# Designing a nanobody against a GGDEF domain-containing protein

The target was a GGDEF domain-containing protein from Cypionkella sp.

Target sequence: MFDVDRFKRVNDVYGHPAGDSVLRTLAQRGLGVLRESDLLGRIGGEEFAVLLPATNAIGAAELAERLRVAFADTPVIVNTSPLQVTASFGICGLNGELTGVDDWMAVADKLVYQAKSNGRNQCMSNAALTIIE

Starting nanobody, numbered sequentially rather than by an antibody scheme: QVQLQESGGGSVQAGGSLKLSCAASGRSISTLSIGWFRQAPGQDREFVATIFWSGGTLYADSVKGRFTISRDNAKNTGYLQMNSLKPEDTAVYYCAAGEFDPRSGGYSAVYWGQGTQVTVSS

Here is the predicted structure of the unmutated complex.
Amino acid sequence: MFDVDRFKRVNDVYGHPAGDSVLRTLAQRGLGVLRESDLLGRIGGEEFAVLLPATNAIGAAELAERLRVAFADTPVIVNTSPLQVTASFGICGLNGELTGVDDWMAVADKLVYQAKSNGRNQCMSNAALTIIE
Amino acid sequence: QVQLQESGGGSVQAGGSLKLSCAASGRSISTLSIGWFRQAPGQDREFVATIFWSGGTLYADSVKGRFTISRDNAKNTGYLQMNSLKPEDTAVYYCAAGEFDPRSGGYSAVYWGQGTQVTVSS
């Protein structure tokens, strides 16, 4: 799950059409980073969910970091103006403790909130990363 | 191939600090993720921290706020600053470097150092 940082400011300064252009651009970049088997969906005004099938906790963290960099390192062009846009990410594995989509999304949302509270433009995970050899 | 060598381990009293280094050779680490793991006697190796190729970081909950992972690509070296050390931090600390393959969602290669002992006395 991820949330676009300071999105209200984008709308306030540049207008809602600019905000919509930002969301479309980030979604298009997201699809360019993700695999064909992965799913990207908008779940709120500035919030997105990503499903990563057949991916462990460390692989999910690596893919989320690639998304974060794809957003942060390339300006979004709005009306010929370059705009710096970042996002904050929450990474939650589907394990036996989660009883459904709502539980998974609630945990991921808390992690997104922690990423925002910790300075934005970063990833947070609830899972201990294990070594895969 | 990448070869990793840890340094900076040793013995300290509780509340002390150590800084671990992970010097890489064979290729640049600029495209690799660097991780620190630790293994206490009779326990499985556990994750401590990772720093991605981009500079983004993740920490285990047990070390968050006390440990800081960093990297210096120009020196081809990763670091782990360990502050406010506790006896339960006593372990062999291993550096790892990983080449991630986004197509598979896993690492195509993982390289390990030999480990450095950290001992924290009460």

All structures and effects on binding described here are a model's plausible guesses, computed rather than measured.

## 1. Ala96→Glu

The first mutant, Ala96→Glu, was predicted to be affinity-reducing. Binder Ala96, at the base of CDR3, had made no consistent contact with the target, and with glutamate there the model could not place the nanobody reliably. A larger, charged side chain can be costly if it finds no partner, but the contacts did not establish a cause. The starting design remained the parent, the best design so far and the one on which the next edits were made.

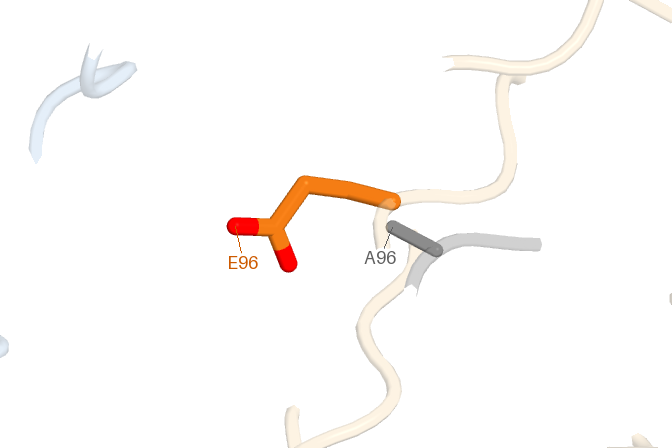
Binder Ala96→Glu, with no target residue near enough to draw; close-ups show the old side chain in gray, the new one in orange and target residues in blue. Dashes in these pictures mark polar contacts in a single prediction; some don't hold up in repeat predictions, and the text doesn't count them.

## 2. Trp53→Gln/Tyr107→Ile

The Trp53→Gln/Tyr107→Ile mutant was expected to bind far less tightly than the parent. Both original residues had rested on the same target helix. Trp53 in CDR2 lay against target Arg66 and Val69, while Tyr107 in CDR3 touched target Ile58 and Glu62 and hydrogen-bonded to the latter. The mutant had no dependable binding arrangement. Removing two broad aromatic surfaces plausibly left the helix poorly covered, although the loss could not be divided between the edits. Neither was kept.

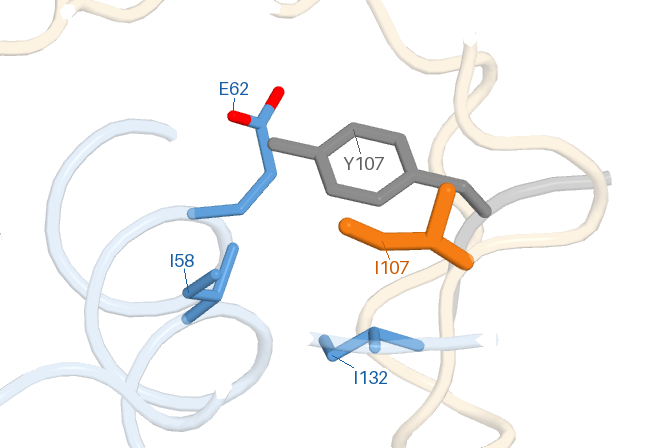
Binder Tyr107→Ile with target Ile58, Glu62 and Ile132.

## 3. Ser33→Thr

For Ser33→Thr, the prediction was affinity-neutral. Binder Ser33 in CDR1 had formed a hydrogen bond with target Glu62, and threonine formed one too. Both side chains carry a hydroxyl that can donate to a carboxylate, so the edit seemed to preserve the useful chemistry while its extra methyl group added little. The parent stayed the same.

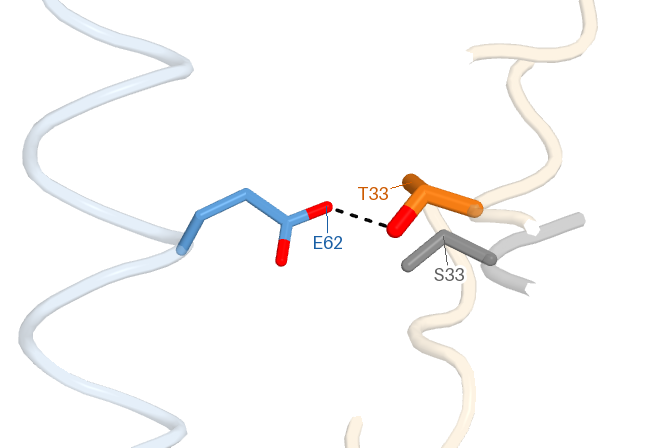
Binder Ser33→Thr with target Glu62.

## 4. Leu58→Asp

With Leu58→Asp, predicted binding went down sharply. Binder Leu58 in CDR2 had made only glancing contact with target Ala61 on the helix, Cys123, Met124 and Ser125 on a strand, and Leu129 in a loop. With aspartate, the model found no convincing way to dock the nanobody. This patch is largely nonpolar, and a short carboxylate would probably lose water there without gaining a good partner. Even a lightly touching position could therefore be selective about chemistry. The edit was discarded.

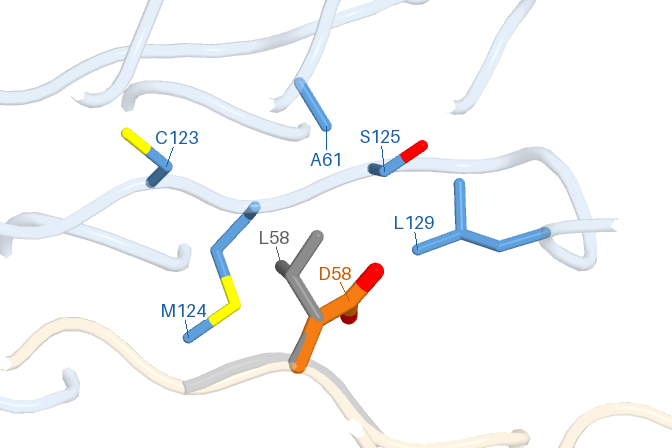
Binder Leu58→Asp, overlaid on the parent's pose, with target Ala61, Cys123, Met124, Ser125 and Leu129.

## 5. Ser33→Thr/Ala96→Glu

Following Ser33→Thr/Ala96→Glu, the target was predicted to be bound better than by the parent. Binder Thr33 retained the hydrogen bond to target Glu62. Binder Glu96 now reached target Ile131, in the loop near the C-terminus, where alanine had made no lasting contact. The methylene groups of glutamate can lie against a hydrophobic neighbor while its charged tip points elsewhere.

Separately, the threonine had been neutral and the glutamate unfavorable, so the gain belonged to the combination. Threonine may have helped settle the surroundings of Glu96, but the contacts did not show how. The double mutant became the parent.

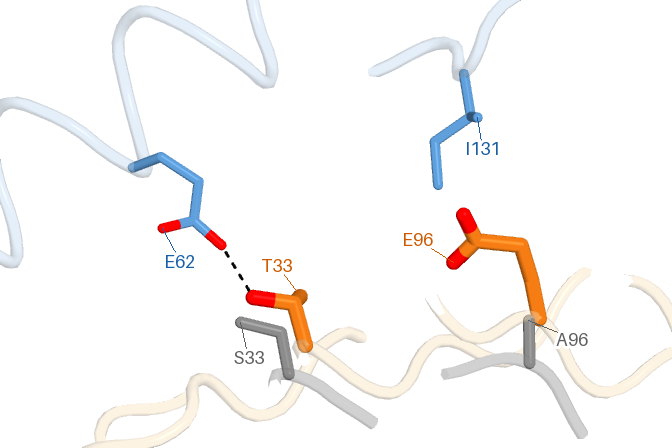
Binder Ser33→Thr/Ala96→Glu with target Glu62 and Ile131.

## 6. Arg103→Gly

The Arg103→Gly mutant was classed as affinity-reducing in the prediction. Binder Arg103 in CDR3 had only grazed target Arg35, and glycine made no stable contact at all. So faint an encounter between like charges hardly explained the decline. Glycine may instead have made CDR3 more flexible, raising the cost of ordering the residues on either side. Arginine was retained.

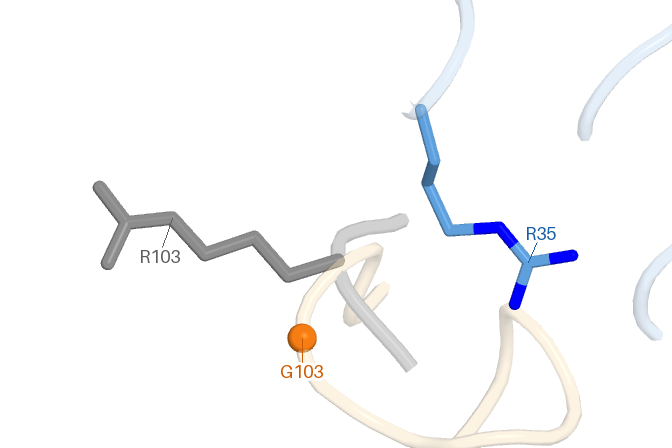
Binder Arg103→Gly with target Arg35.

## 7. Tyr107→His

According to the model, the Tyr107→His mutant should bind much less tightly than the parent. Binder Tyr107 had covered target Ile58 and Glu62 and donated a hydrogen bond to the glutamate, whereas the histidine mutant could not be positioned with any certainty. Histidine is also aromatic and can form hydrogen bonds, but its ring is smaller and more polar. It probably made a poor neighbor for the target's isoleucine, and it lacked the reach of tyrosine. The parent was unchanged.

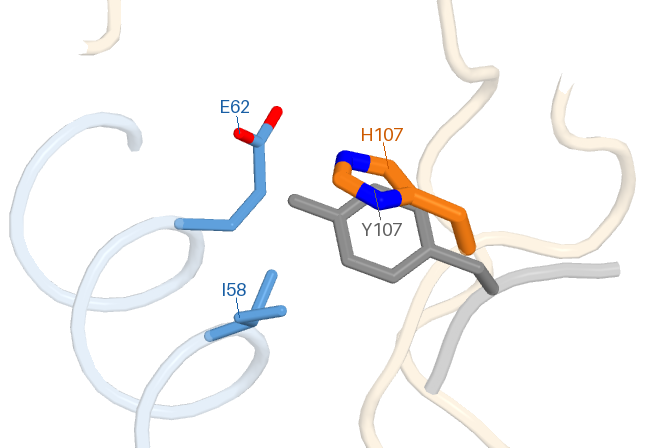
Binder Tyr107→His with target Ile58 and Glu62.

## 8. Gly106→Arg/Tyr107→Phe

The computed verdict on Gly106→Arg/Tyr107→Phe was affinity-enhancing. Binder position 106 in CDR3 had no persistent target contact as either glycine or arginine. Phe107 gave up the tyrosine's hydrogen bond to target Glu62, stayed against target Ile58 and also met target Ile131. Elsewhere, binder Trp53 gained a hydrogen bond to Glu62 in this model.

The hydroxyl at 107 was thus dispensable in this setting. Together with the histidine result, that suggested a preference for a six-membered, hydrophobic ring between the target's isoleucines. Arg106 might still have contributed by restricting the loop, and neither edit was tested alone. Both were carried into the new parent.

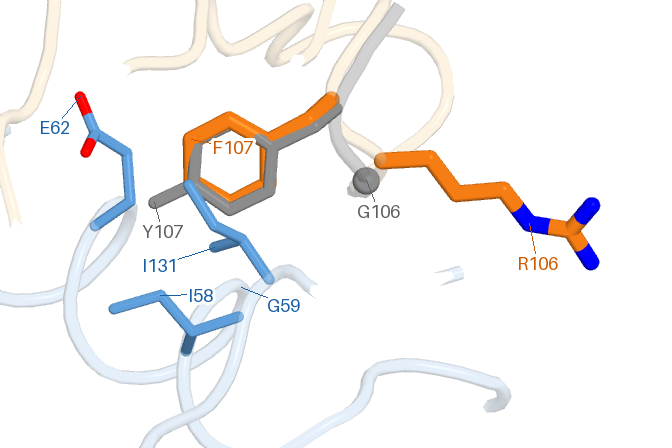
Binder Gly106→Arg/Tyr107→Phe with target Ile58, Gly59, Glu62 and Ile131.

## 9. Ser54→Asp

Predicted binding fell steeply with Ser54→Asp. Binder Ser54 in CDR2 had sat against target Glu65 and hydrogen-bonded to it, and the mutant gave no trustworthy complex. Aspartate replaced a hydrogen-bond donor with a negative charge directly beside another, so repulsion was the likely explanation. The target's nearby Arg66 and Arg68 apparently did not compensate. Serine stayed.

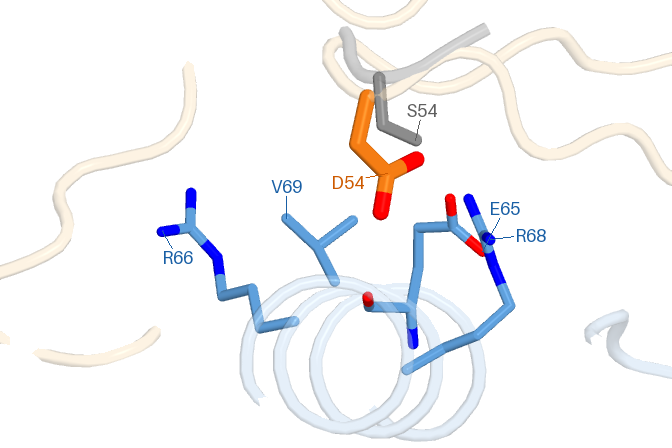
Binder Ser54→Asp, overlaid on the parent's pose, with target Glu65, Arg66, Arg68 and Val69.

## 10. Pro102→Asn

After Pro102→Asn, the target was expected to be bound less well than by the parent. Binder Pro102 in CDR3 had leaned on target Arg66. Asparagine lost that contact and formed a hydrogen bond to the backbone of target Val33 instead. A new hydrogen bond need not be a net gain, since both partners must first give up bonds to water. Proline had also restrained the loop's backbone, and that rigidity and its nonpolar contact were probably worth more. The edit was dropped.

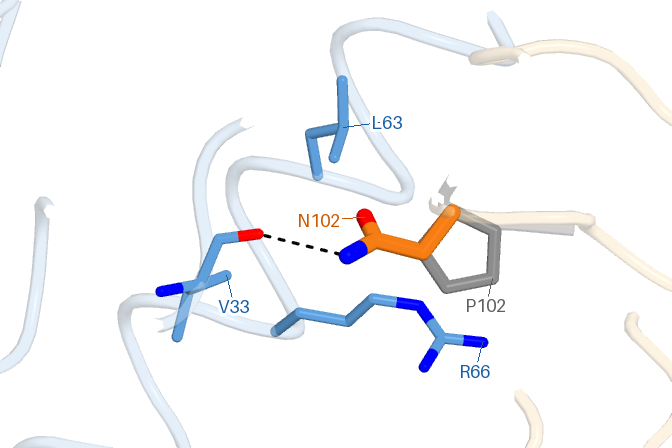
Binder Pro102→Asn with target Val33, Leu63 and Arg66.

## 11. Leu58→Met

The model classified the Leu58→Met mutant as affinity-enhancing. In the current parent, binder Leu58 had settled against target Cys123, Met124 and Leu129. Methionine kept Cys123 and Leu129, and exchanged Met124 for target Ala61. The binder's framework residue Phe37 also gained contact with target Ile132.

Methionine is hydrophobic like leucine, but longer and unbranched, which may have let it fit better between the target's helix and strand. This agreed with the aspartate result, as both pointed to a site that preferred a nonpolar side chain. The mutant became the parent.

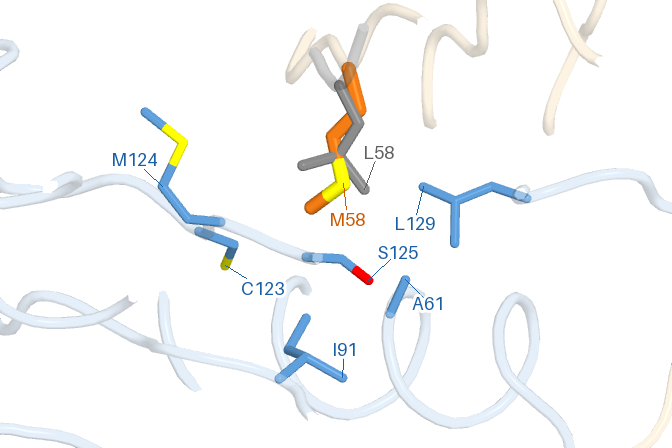
Binder Leu58→Met with target Ala61, Ile91, Cys123, Met124, Ser125 and Leu129.

## 12. Phe52→Leu/Glu96→Thr

The Phe52→Leu/Glu96→Thr mutant was predicted to bind far more weakly than the parent. Binder Phe52 in CDR2 had spanned target Ala61, Glu62 and Glu65. Binder Glu96 by now lay along target Thr130, Ile131 and Ile132, with hydrogen bonds to the backbone of both isoleucines. The model produced no reliable complex for the mutant. Leucine lacks the flat face of phenylalanine, and threonine was probably too short to reach the backbone as glutamate had. Either edit, or both, could have caused the decline, and neither was adopted.

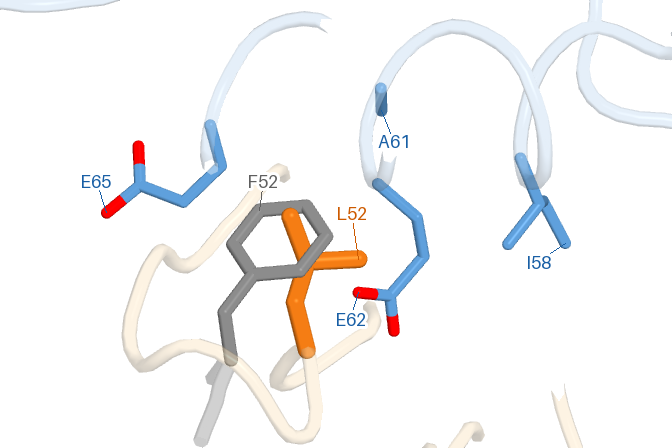
Binder Phe52→Leu with target Ile58, Ala61, Glu62 and Glu65.

## 13. Thr50→Leu/Phe100→Val

Thr50→Leu/Phe100→Val was judged strongly affinity-reducing by the model. Binder Thr50 in CDR2 had hydrogen-bonded to the backbone of target Leu129. Binder Phe100 in CDR3 had covered target Gly59, Glu62, Leu63 and Arg66, where the glycine leaves room for a ring to approach the helix closely. The mutant's placement was uncertain. Leucine has no hydroxyl for the hydrogen bond, and valine would fill little of the ring's space, but the two effects could not be separated. The parent was retained.

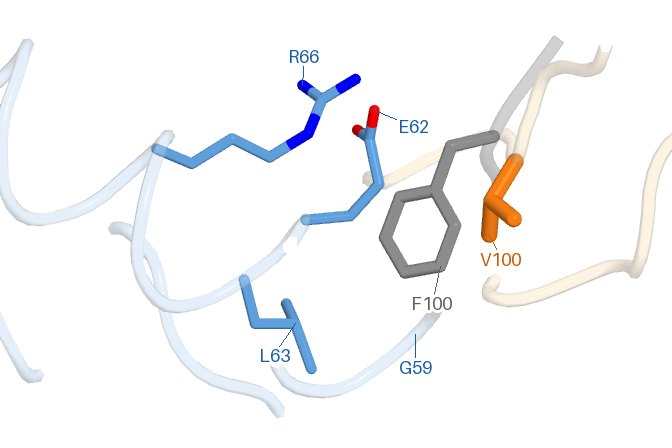
Binder Phe100→Val, overlaid on the parent's pose, with target Gly59, Glu62, Leu63 and Arg66.

## 14. Trp53→Gln/Gly56→Lys

With Trp53→Gln/Gly56→Lys, modelled binding dropped markedly. Binder Trp53 had lain against target Arg66 and Val69, while Gly56, also in CDR2, had just brushed target Glu65. No credible docking emerged. Lysine might have seemed a natural partner for the glutamate, but replacing a glycine can strain a tight turn. Both mutants containing Gln53 had fared much worse than their parents, which suggested that the indole mattered, though this edit never appeared alone. Neither edit was carried forward.

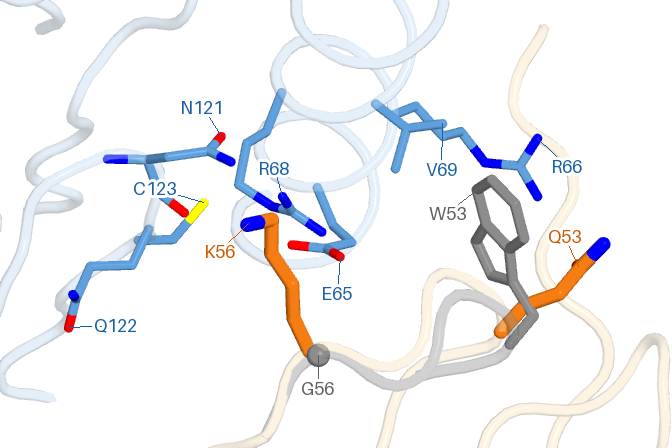
Binder Trp53→Gln/Gly56→Lys, overlaid on the parent's pose, with nearby target residues including Glu65, Arg66, Arg68 and Val69.

## 15. Gly98→Arg/Arg103→His

Following Gly98→Arg/Arg103→His, the target was expected to be bound far worse than by the parent. These CDR3 positions had made only marginal contacts, binder Gly98 with target Ile131 and binder Arg103 with target Arg35, yet the model could no longer settle on a complex. A bulky, charged arginine at 98 may have crowded the hydrophobic region around Ile131. Replacing Arg103 had also been unfavorable earlier, so histidine could have contributed. Both edits were rejected.

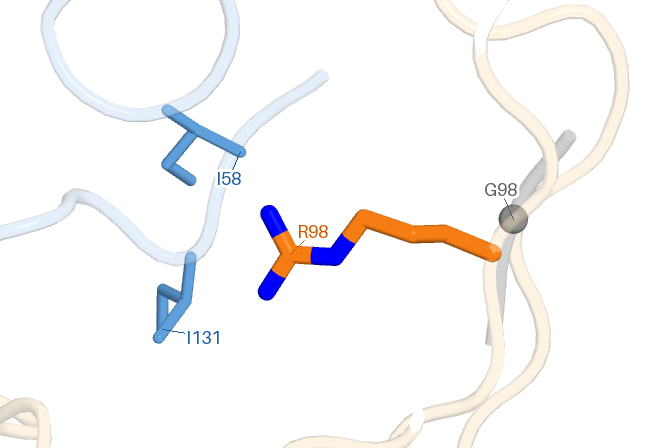
Binder Gly98→Arg with target Ile58 and Ile131.

## The resulting design and what the target wants

The best design was mutant 11, carrying Ser33→Thr/Leu58→Met/Ala96→Glu/Gly106→Arg/Tyr107→Phe. It was predicted to bind far better than the starting nanobody, with moderate confidence in the modelled interface.

Final sequence: QVQLQESGGGSVQAGGSLKLSCAASGRSISTLTIGWFRQAPGQDREFVATIFWSGGTMYADSVKGRFTISRDNAKNTGYLQMNSLKPEDTAVYYCEAGEFDPRSGRFSAVYWGQGTQVTVSS

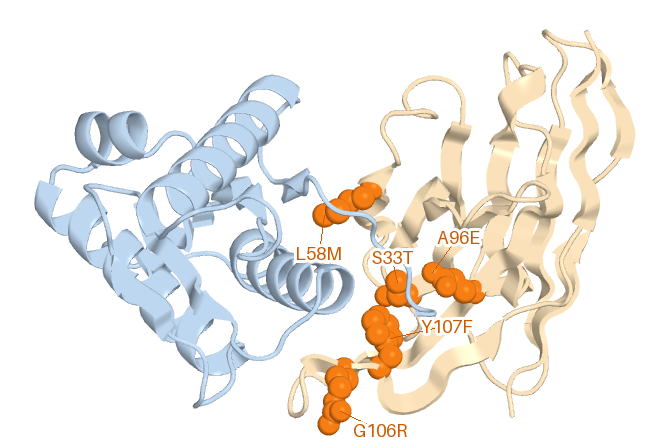
The whole final complex, with the target in pale blue, the binder in pale orange and the side chains that differ from the start as orange spheres.

Along the target helix from Ile58 to Val69, the predictions favored aromatic side chains at binder positions 52, 53, 100 and 107, although only 107 was edited alone. The helix's acidic residues were best met by small hydroxyl donors, with binder Thr33 bonding to target Glu62 and binder Ser54 to target Glu65. Proline was preferred at binder 102, against target Arg66, and methionine at binder 58, among target Ala61, Cys123 and Leu129.

At the target's C-terminal loop, the favored design combined nonpolar cover with bonds to the backbone. Binder Phe37, Phe47, Phe107, Val110 and Trp112 supplied the cover, while Thr50 and Glu96 supplied the hydrogen bonds. Glutamate at 96 was favorable only in the company of Thr33.

The predictions argued against aspartate at binder 54 or 58, histidine at 107, asparagine at 102 and glycine at 103. Less directly, because the evidence came from paired edits, they also discouraged shrinking the aromatic residues or putting large side chains in place of binder Gly56 and Gly98.